Researcher: This site on the C-terminal domain of TraI, a putative conjugal transfer nickase/helicase from Pseudomonadota, mixes glutamines and charged side chains with a few exposed hydrophobic ones. How does a binder grip a surface that water already serves so well? We start from a 94-residue minibinder.

Target sequence: MEASALAAKEKPSGEHFMSWLKQGIQSRKLIINDAKALVHTVADTVFLVSPGVFHRYAQEHPQIAAWAKEDQQQDWQWVQKLFEKLQLHRKQPNGLNIWTCEVTGPRKSRRLHGYLLQGSSNLFDETPSNYPYLVVKET

Starting binder: MQEAYKYLQEIEEELADDFDVSGYQYTEYDIYVFEAEYDKDNKKRAKKIIRKVKKKLKKLLGDDYAVKIVRETPTEVALAFAPKSNESLIKLIV

Modelled complex:
């Protein structure tokens, strides 16, 4: 009962992905607001770096490779679509789901692509200060 | 399709020492973007590589996909592919 029920409830889902993010941040397994972070705070909300955040989840849940292969997708692409079904993200005015941010490094700026959440409460009880090196690019 | 992604992963690994390489996808139109940043000294090499990648992707993806170089600067190249039905939408990500 217990092992079988746990296996069934651990099937990857958008809800599990969000819970995994929250738990990872709380335990400090997933760092935030750092040069190598996959989660940042910007514009008073959360930015999830794509595809890195989905890759990390897929790497920790290798069973999704079979479902992704059946759908003719990469494992991280399958996770990306599960996340989008939750409709927790903001859309750009042109309808695109992915935002571009510019991150300022010591020598040059780089682009990051990813999702802005509609709000931060899914991941934080108290939202951290915005990461000062990251700016959402207007389109 | 799986062959194109595998090829791009191999290119990403090959270039990792000298280039900042990433791939990402706009799911709403099945547009995949492969981009590489480099310092100016690698401009000539990057230009050669992105054209090789474009040619290989056209072969692997076949006639049902459009493959376009969407950005070429002294420090950056980017290439996108999408189903031909969405070719005109590639302009949204320039």
């Amino acid at each position: 009962m217990e092992a079988s029920a746990l296996a069934a409830k651990e099937k990857p889902s958008g809800e599990h992905f969000m819970s995994w993010l929250k738990q990872g941040i709380q335990s400090r397994k997933l760092i935030i607001n750092d040069a190598k972070a996959l989660v940042h705070t910007v514009a008073d909300t959360v930015f999830l770096v794509s595809p890195g955040v989905f890759h990390r989840y897929a790497q920790e849940h290798p069973q999704i490779a079979a479902w992704a292969k059946e759908d003719q997708q990469q494992d991280w692409q399958w996770v990306q679509k599960l996340f989008e079904k939750l409709q927790l993200h903001r859309k750009q005015p042109n309808g695109l789901n992915i935002w571009t941010c510019e991150v300022t490094g010591p020598r040059k700026s780089r682009r990051l692509h990813g999702y802005l959440l509609q709000g931060s409460s899914n991941l934080f009880d108290e939202t951290p200060s915005n990461y000062p090196y990251l700016v959402v690019k207007e389109t | 399709m799986q062959e194109a992604y595998k090829y791009l992963q191999e290119i990403e690994e090959e270039l990792a020492d000298d280039f900042d390489v990433s791939g990402y996808q706009y799911t709403e139109y099945d547009i995949y973007v492969f981009e590489a940043e480099y310092d100016k000294d690698n401009k000539k090499r990057a230009k050669k590589i992105i054209r090789k990648v474009k040619k290989k992707l056209k072969k692997l993806l076949g006639d049902d996909y459009a493959v376009k170089i969407v950005r070429e600067t002294p420090t950056e190249v980017a290439l996108a592919f999408a189903p031909k039905s969405n070719e005109s939408l590639i302009k949204l990500i320039v």

Modeller: It has to replace the water it displaces with suitable polar partners while covering the greasy patches. All structures and binding outcomes here come from computation, not measurement. Each mutation is made on the running best and compared with it.

Researcher: The first round is E28G. The binder's loop residue Glu28 rests against the target's Leu96 and Asn97 and hydrogen-bonds to the Asn97 backbone, but lies near the like-charged Glu84. What happens without the side chain?

Modeller: Predicted affinity falls sharply, so the starting design stays. The variant cannot be placed reliably on the target, leaving no contacts to interpret. Losing the side chain and loosening the loop probably cost more than any relief from repulsion.

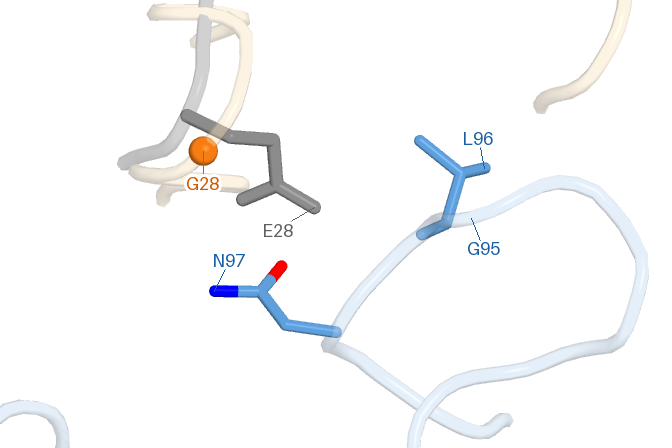
E28G near the target's Gly95, Leu96 and Asn97, with the old side chain in gray, the new one in orange and target residues in blue. Dashes in these pictures mark polar contacts in a single prediction; the text follows the consensus of the predictions, so the two can differ.

Researcher: What about E35H? Glu35, on the binder's second strand, hydrogen-bonds to the target's His113.

Modeller: This variant is expected to be a weaker binder and is set aside. His35 lies against the target's Arg111 and His113, but the hydrogen bond is gone. A carboxylate seems the better partner for these neighbours.

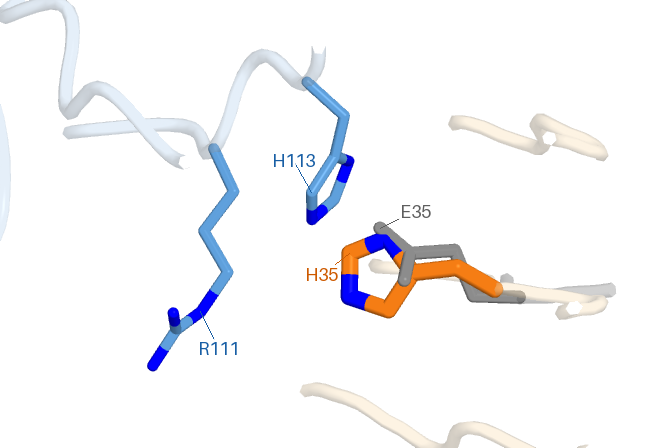
E35H beside the target's Arg111 and His113.

Researcher: Y26F removes a hydroxyl from the binder's first strand, where Tyr26 covers the target's Leu96 and Ile98.

Modeller: Predicted affinity falls, and Tyr26 stays. Phenylalanine covers the same residues, so the contacts don't explain the loss. Perhaps the ring needs a polar edge where it meets water.

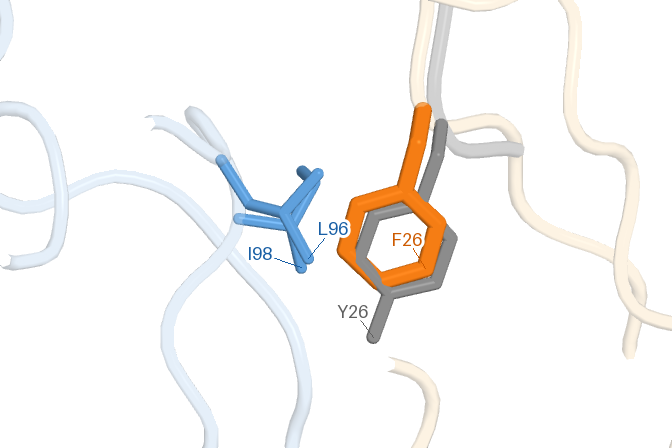
Y26F with the target's Leu96 and Ile98.

Researcher: In Q2M, the old residue sits in the binder's first helix and only grazes the target's Gln72, Gln73 and Gln74. How does methionine fare?

Modeller: Predicted affinity rises, and Q2M enters the running best. Met2 settles against Gln72 and Gln73, while elsewhere the binder's Asp20 gains contact with the target's Arg110. A flexible nonpolar chain may nestle along the glutamines' carbon atoms without needing hydrogen-bond partners.

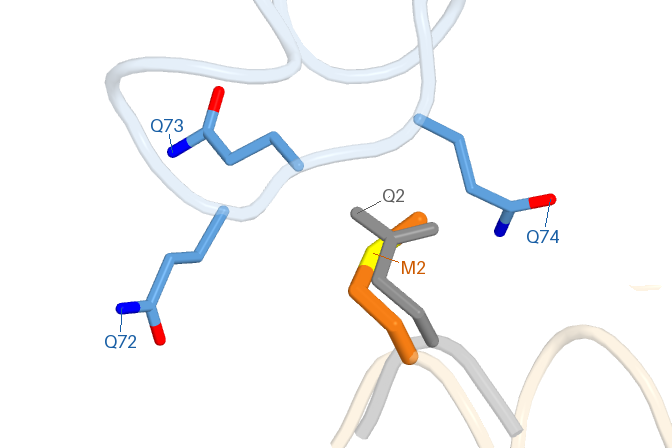
Q2M alongside the target's Gln72, Gln73 and Gln74.

Researcher: And T75S? Thr75 is in a binder loop and makes no consistent contact with the target.

Modeller: Predicted affinity is essentially unchanged, so the running best keeps threonine. Serine doesn't engage the target either, and the lost methyl group apparently matters little.

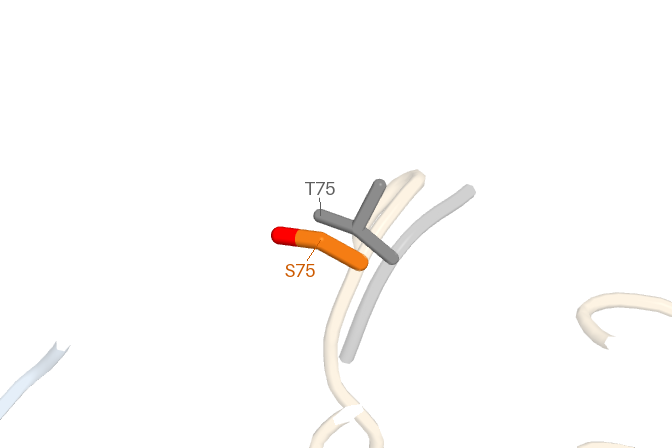
T75S, with no target residue close enough to be drawn.

Researcher: S22D adds a charge to the binder's first strand, where Ser22 has no lasting hold on the target.

Modeller: The variant is expected to bind about as well and isn't carried forward. Asp22 just brushes the target's Ser50, Pro51 and His113, probably too lightly to count.

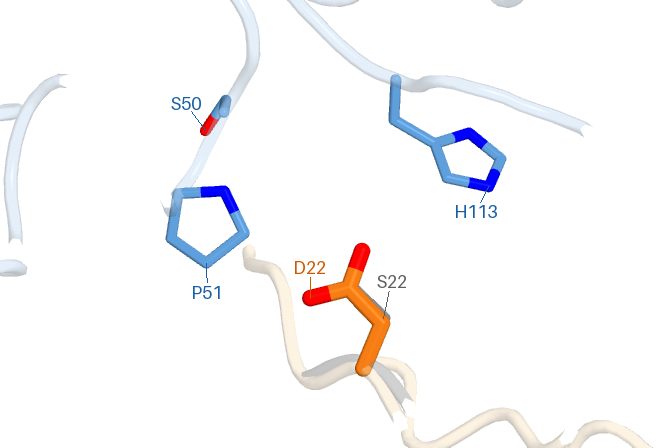
S22D near the target's Ser50, Pro51 and His113.

Researcher: E28D keeps the charge but shortens the side chain. In the running best, the binder's Glu28 touches the target's Leu96 and bonds to the Asn97 backbone, still close to Glu84.

Modeller: It is expected to be a weaker binder, so Glu28 remains. Asp28 forms a salt bridge with the target's Lys91 and leans on Asn97, which also gains a hydrogen bond from the binder's Thr27. But Asp28 loses the Leu96 contact and the backbone bond while staying near Glu84. Glutamate's reach seems worth more than the new pairings.

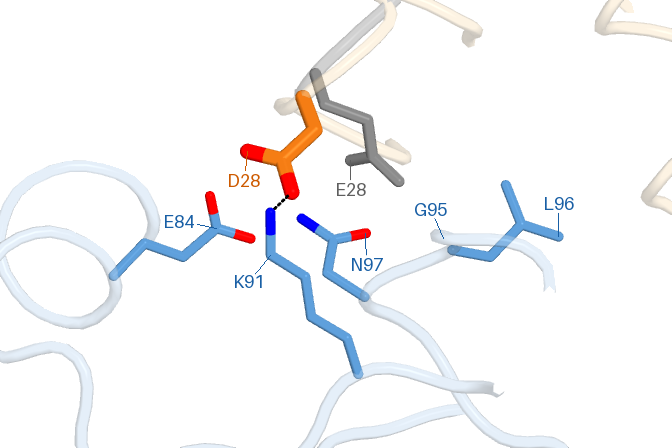
E28D among the target's Glu84, Lys91, Gly95, Leu96 and Asn97.

Researcher: E28N replaces that same glutamate, with its Leu96 and Asn97 contacts, by a short neutral amide. What does that do?

Modeller: Predicted affinity falls here too, and the mutation is dropped. Asn28 touches Asn97 and bonds to the target's Gly95 backbone instead. The binder's Thr27 bonds to Asn97 and its Tyr29 meets Gly95, but its Asp20 loses Arg110. Every replacement tried here is shorter than glutamate, which suggests that length matters more than the nearby like charge.

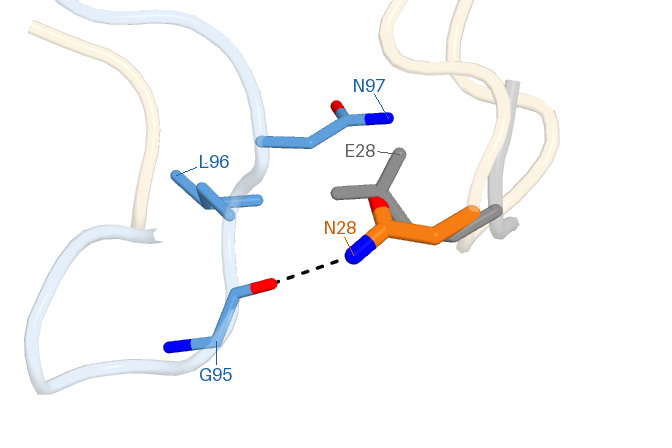
E28N next to the target's Gly95, Leu96 and Asn97.

Researcher: T27Q is in the same binder loop. Thr27 sits against Gln80, Lys81 and Glu84 on a target helix and hydrogen-bonds to Glu84.

Modeller: This one is expected to be a stronger binder, and it joins Q2M in the running best. Gln27 keeps those neighbours but trades the Glu84 bond for bonds to Gln80 and the target's Gln77 backbone. The longer, uncharged side chain likely fits along the helix better.

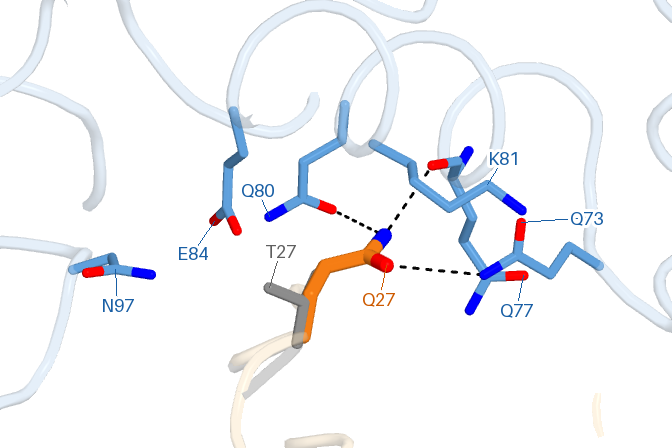
T27Q with the target's Gln73, Gln77, Gln80, Lys81, Glu84 and Asn97.

Researcher: Then Q27K. The binder's Gln27 has those bonds to Gln77 and Gln80, with both Lys81 and Glu84 alongside. How does a positive charge do?

Modeller: Predicted affinity falls steeply, and Gln27 is retained. No trustworthy bound arrangement emerges, so any reason is tentative. Repulsion from the target's Lys81, or the cost of partly burying a charge, could outweigh attraction to Glu84.

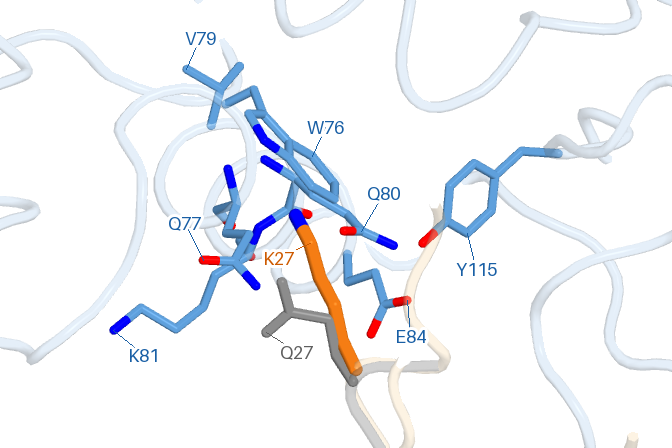
Q27K overlaid on the earlier design's pose, with the target's Trp76, Gln77, Val79, Gln80, Lys81, Glu84 and Tyr115.

Researcher: Y26H puts a smaller ring where the binder's Tyr26 lies over the target's Leu96 and Ile98.

Modeller: Predicted affinity holds about level, and tyrosine stays. His26 covers the same pair. The binder's Tyr24 gains the target's Ile98, its Met2 shifts from Gln72 and Gln73 to Gln74, and its Asp20 loses a salt bridge with Arg110. Histidine and tyrosine both have a polar group that phenylalanine lacks, which may be why they suit this position.

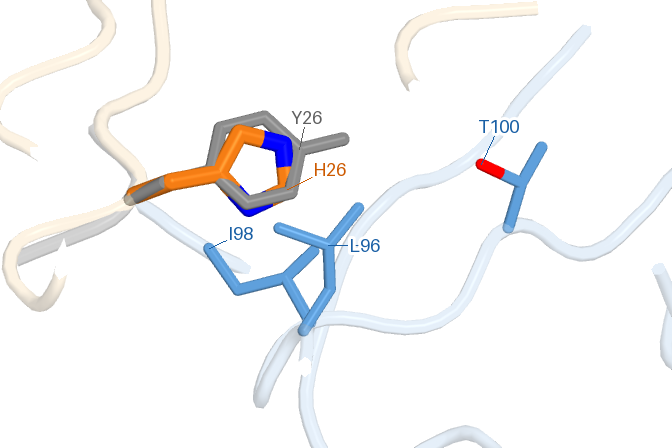
Y26H by the target's Leu96, Ile98 and Thr100.

Researcher: What of E37L? Glu37, on the binder's second strand, hydrogen-bonds to the backbone of the target's Arg111.

Modeller: Leucine is expected to make a weaker binder and is not kept. It touches the target's Arg110 but cannot make that bond. Contacts also disappear between the binder's Met2, Arg71 and Leu92 and the target's Gln72, Arg111 and Leu96, respectively. The acid may help position the whole binder against this arginine-bearing strand.

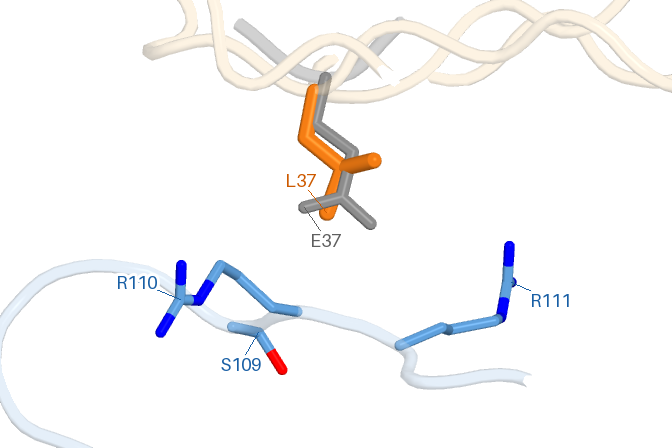
E37L against the target's Ser109, Arg110 and Arg111.

Researcher: Q27L also brings in leucine, replacing the binder glutamine that bonds to the target's Gln77 and Gln80 and touches Lys81 and Glu84.

Modeller: There is no real change in predicted affinity, so Gln27 stays. Leu27 still lies against Gln80, Lys81 and Glu84, and the binder's Gln25 picks up contact and a hydrogen bond with Gln80. That may compensate for the lost bonds. Taking threonine and lysine into account, size and neutrality seem more important here than the amide itself.

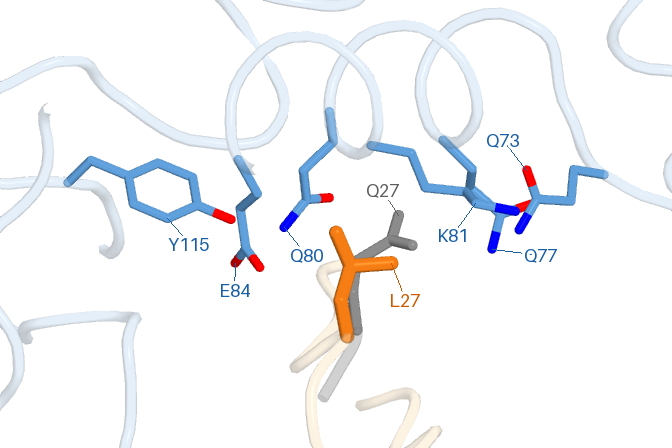
Q27L among the target's Gln73, Gln77, Gln80, Lys81, Glu84 and Tyr115.

Researcher: Next is Y5P, in the binder's first helix. Tyr5 rests on the target's Gln74 and Gln77 and hydrogen-bonds to Gln77.

Modeller: The variant is expected to be a much weaker binder and is discarded. Pro5 only skims Gln77, and the binder's Met2 loses the target's Gln73. Proline removes the ring and hydroxyl and probably distorts the helix too, but this round can't separate those effects.

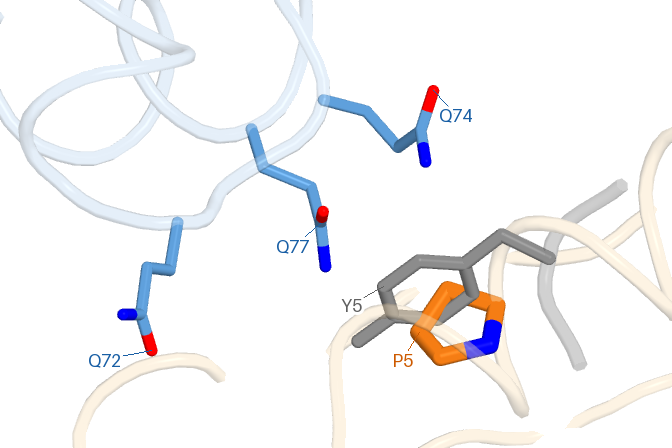
Y5P facing the target's Gln72, Gln74 and Gln77.

Researcher: E76D shortens an acid on the binder's fourth strand. Glu76 lies against the target's Arg111 and forms a salt bridge with it.

Modeller: Predicted affinity hardly moves, and the running best keeps Glu76. Asp76 preserves the salt bridge with less surface contact. Arginine's flexibility may let it meet an acid of either length.

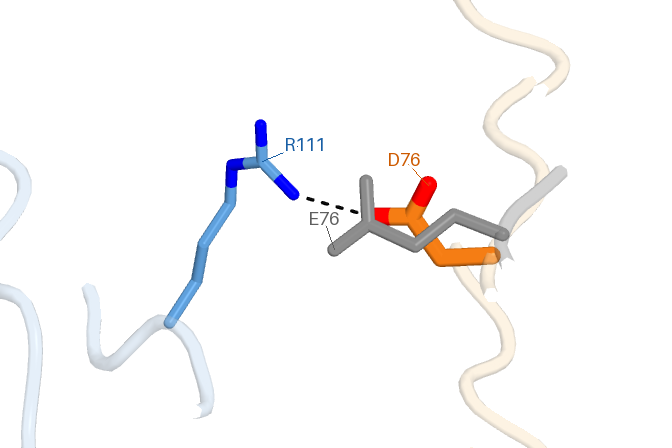
E76D with the target's Arg111.

Researcher: Q9N shortens an amide in the binder's first helix, where Gln9 hydrogen-bonds to the target's Gln74.

Modeller: Predicted affinity rises, and Q9N goes into the running best. Asn9 keeps the Gln74 bond, and the binder's Gln27 gains one to the target's Lys81 backbone. A shorter side chain may give up less freedom on binding or let the binder seat more closely, though the local contacts don't settle it.

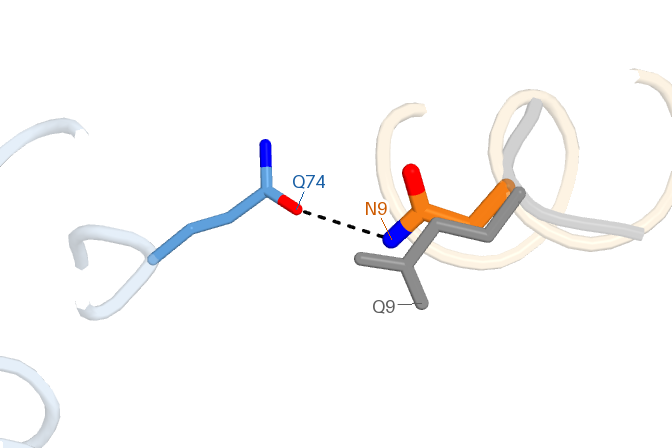
Q9N beside the target's Gln74.

Researcher: Which design comes out best overall?

Modeller: The one carrying Q2M/Q9N/T27Q. It is expected to be a much stronger binder than the start, and its interface is predicted with confidence.

Final binder: MMEAYKYLNEIEEELADDFDVSGYQYQEYDIYVFEAEYDKDNKKRAKKIIRKVKKKLKKLLGDDYAVKIVRETPTEVALAFAPKSNESLIKLIV

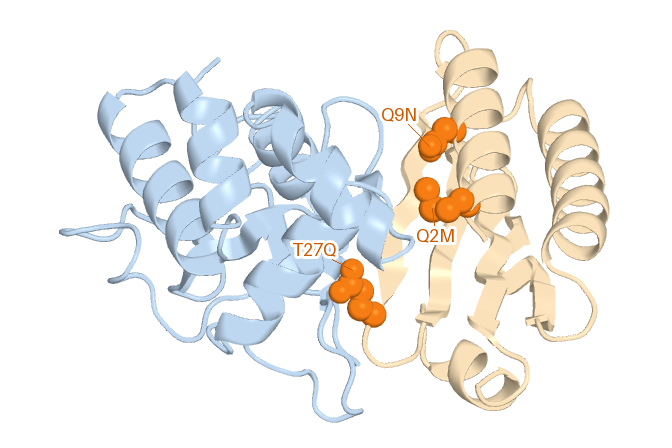
The whole final complex, with the target in pale blue, the binder in pale orange and the side chains that differ from the start as orange spheres.

Researcher: So what does this target want from a binder?

Modeller: Along the target's glutamine-rich stretch, the predictions favor methionine at binder position 2, tyrosine at 5, a short amide at 9 and a medium-sized uncharged residue, glutamine or leucine, at 27. Over the target's Leu96 and Ile98, they favor a ring with a polar group at 26, and a full-length glutamate at 28 to reach the Asn97 backbone.

Facing the target's Arg110, Arg111 and His113, they favor acids: glutamate at binder positions 35 and 37, and either acid at 76. The binder's Asp20, Tyr24, Gln25, Tyr29 and Tyr32 also support the modelled interface, but their preferences are untested. Positions 22 and 75 seem indifferent to the substitutions tried.

Above all, the predictions argue against proline at 5, lysine at 27 and glycine at 28. They also disfavor phenylalanine at 26, shorter side chains at 28, and trading the hydrogen-bonding acids at 35 and 37 for mere surface contact.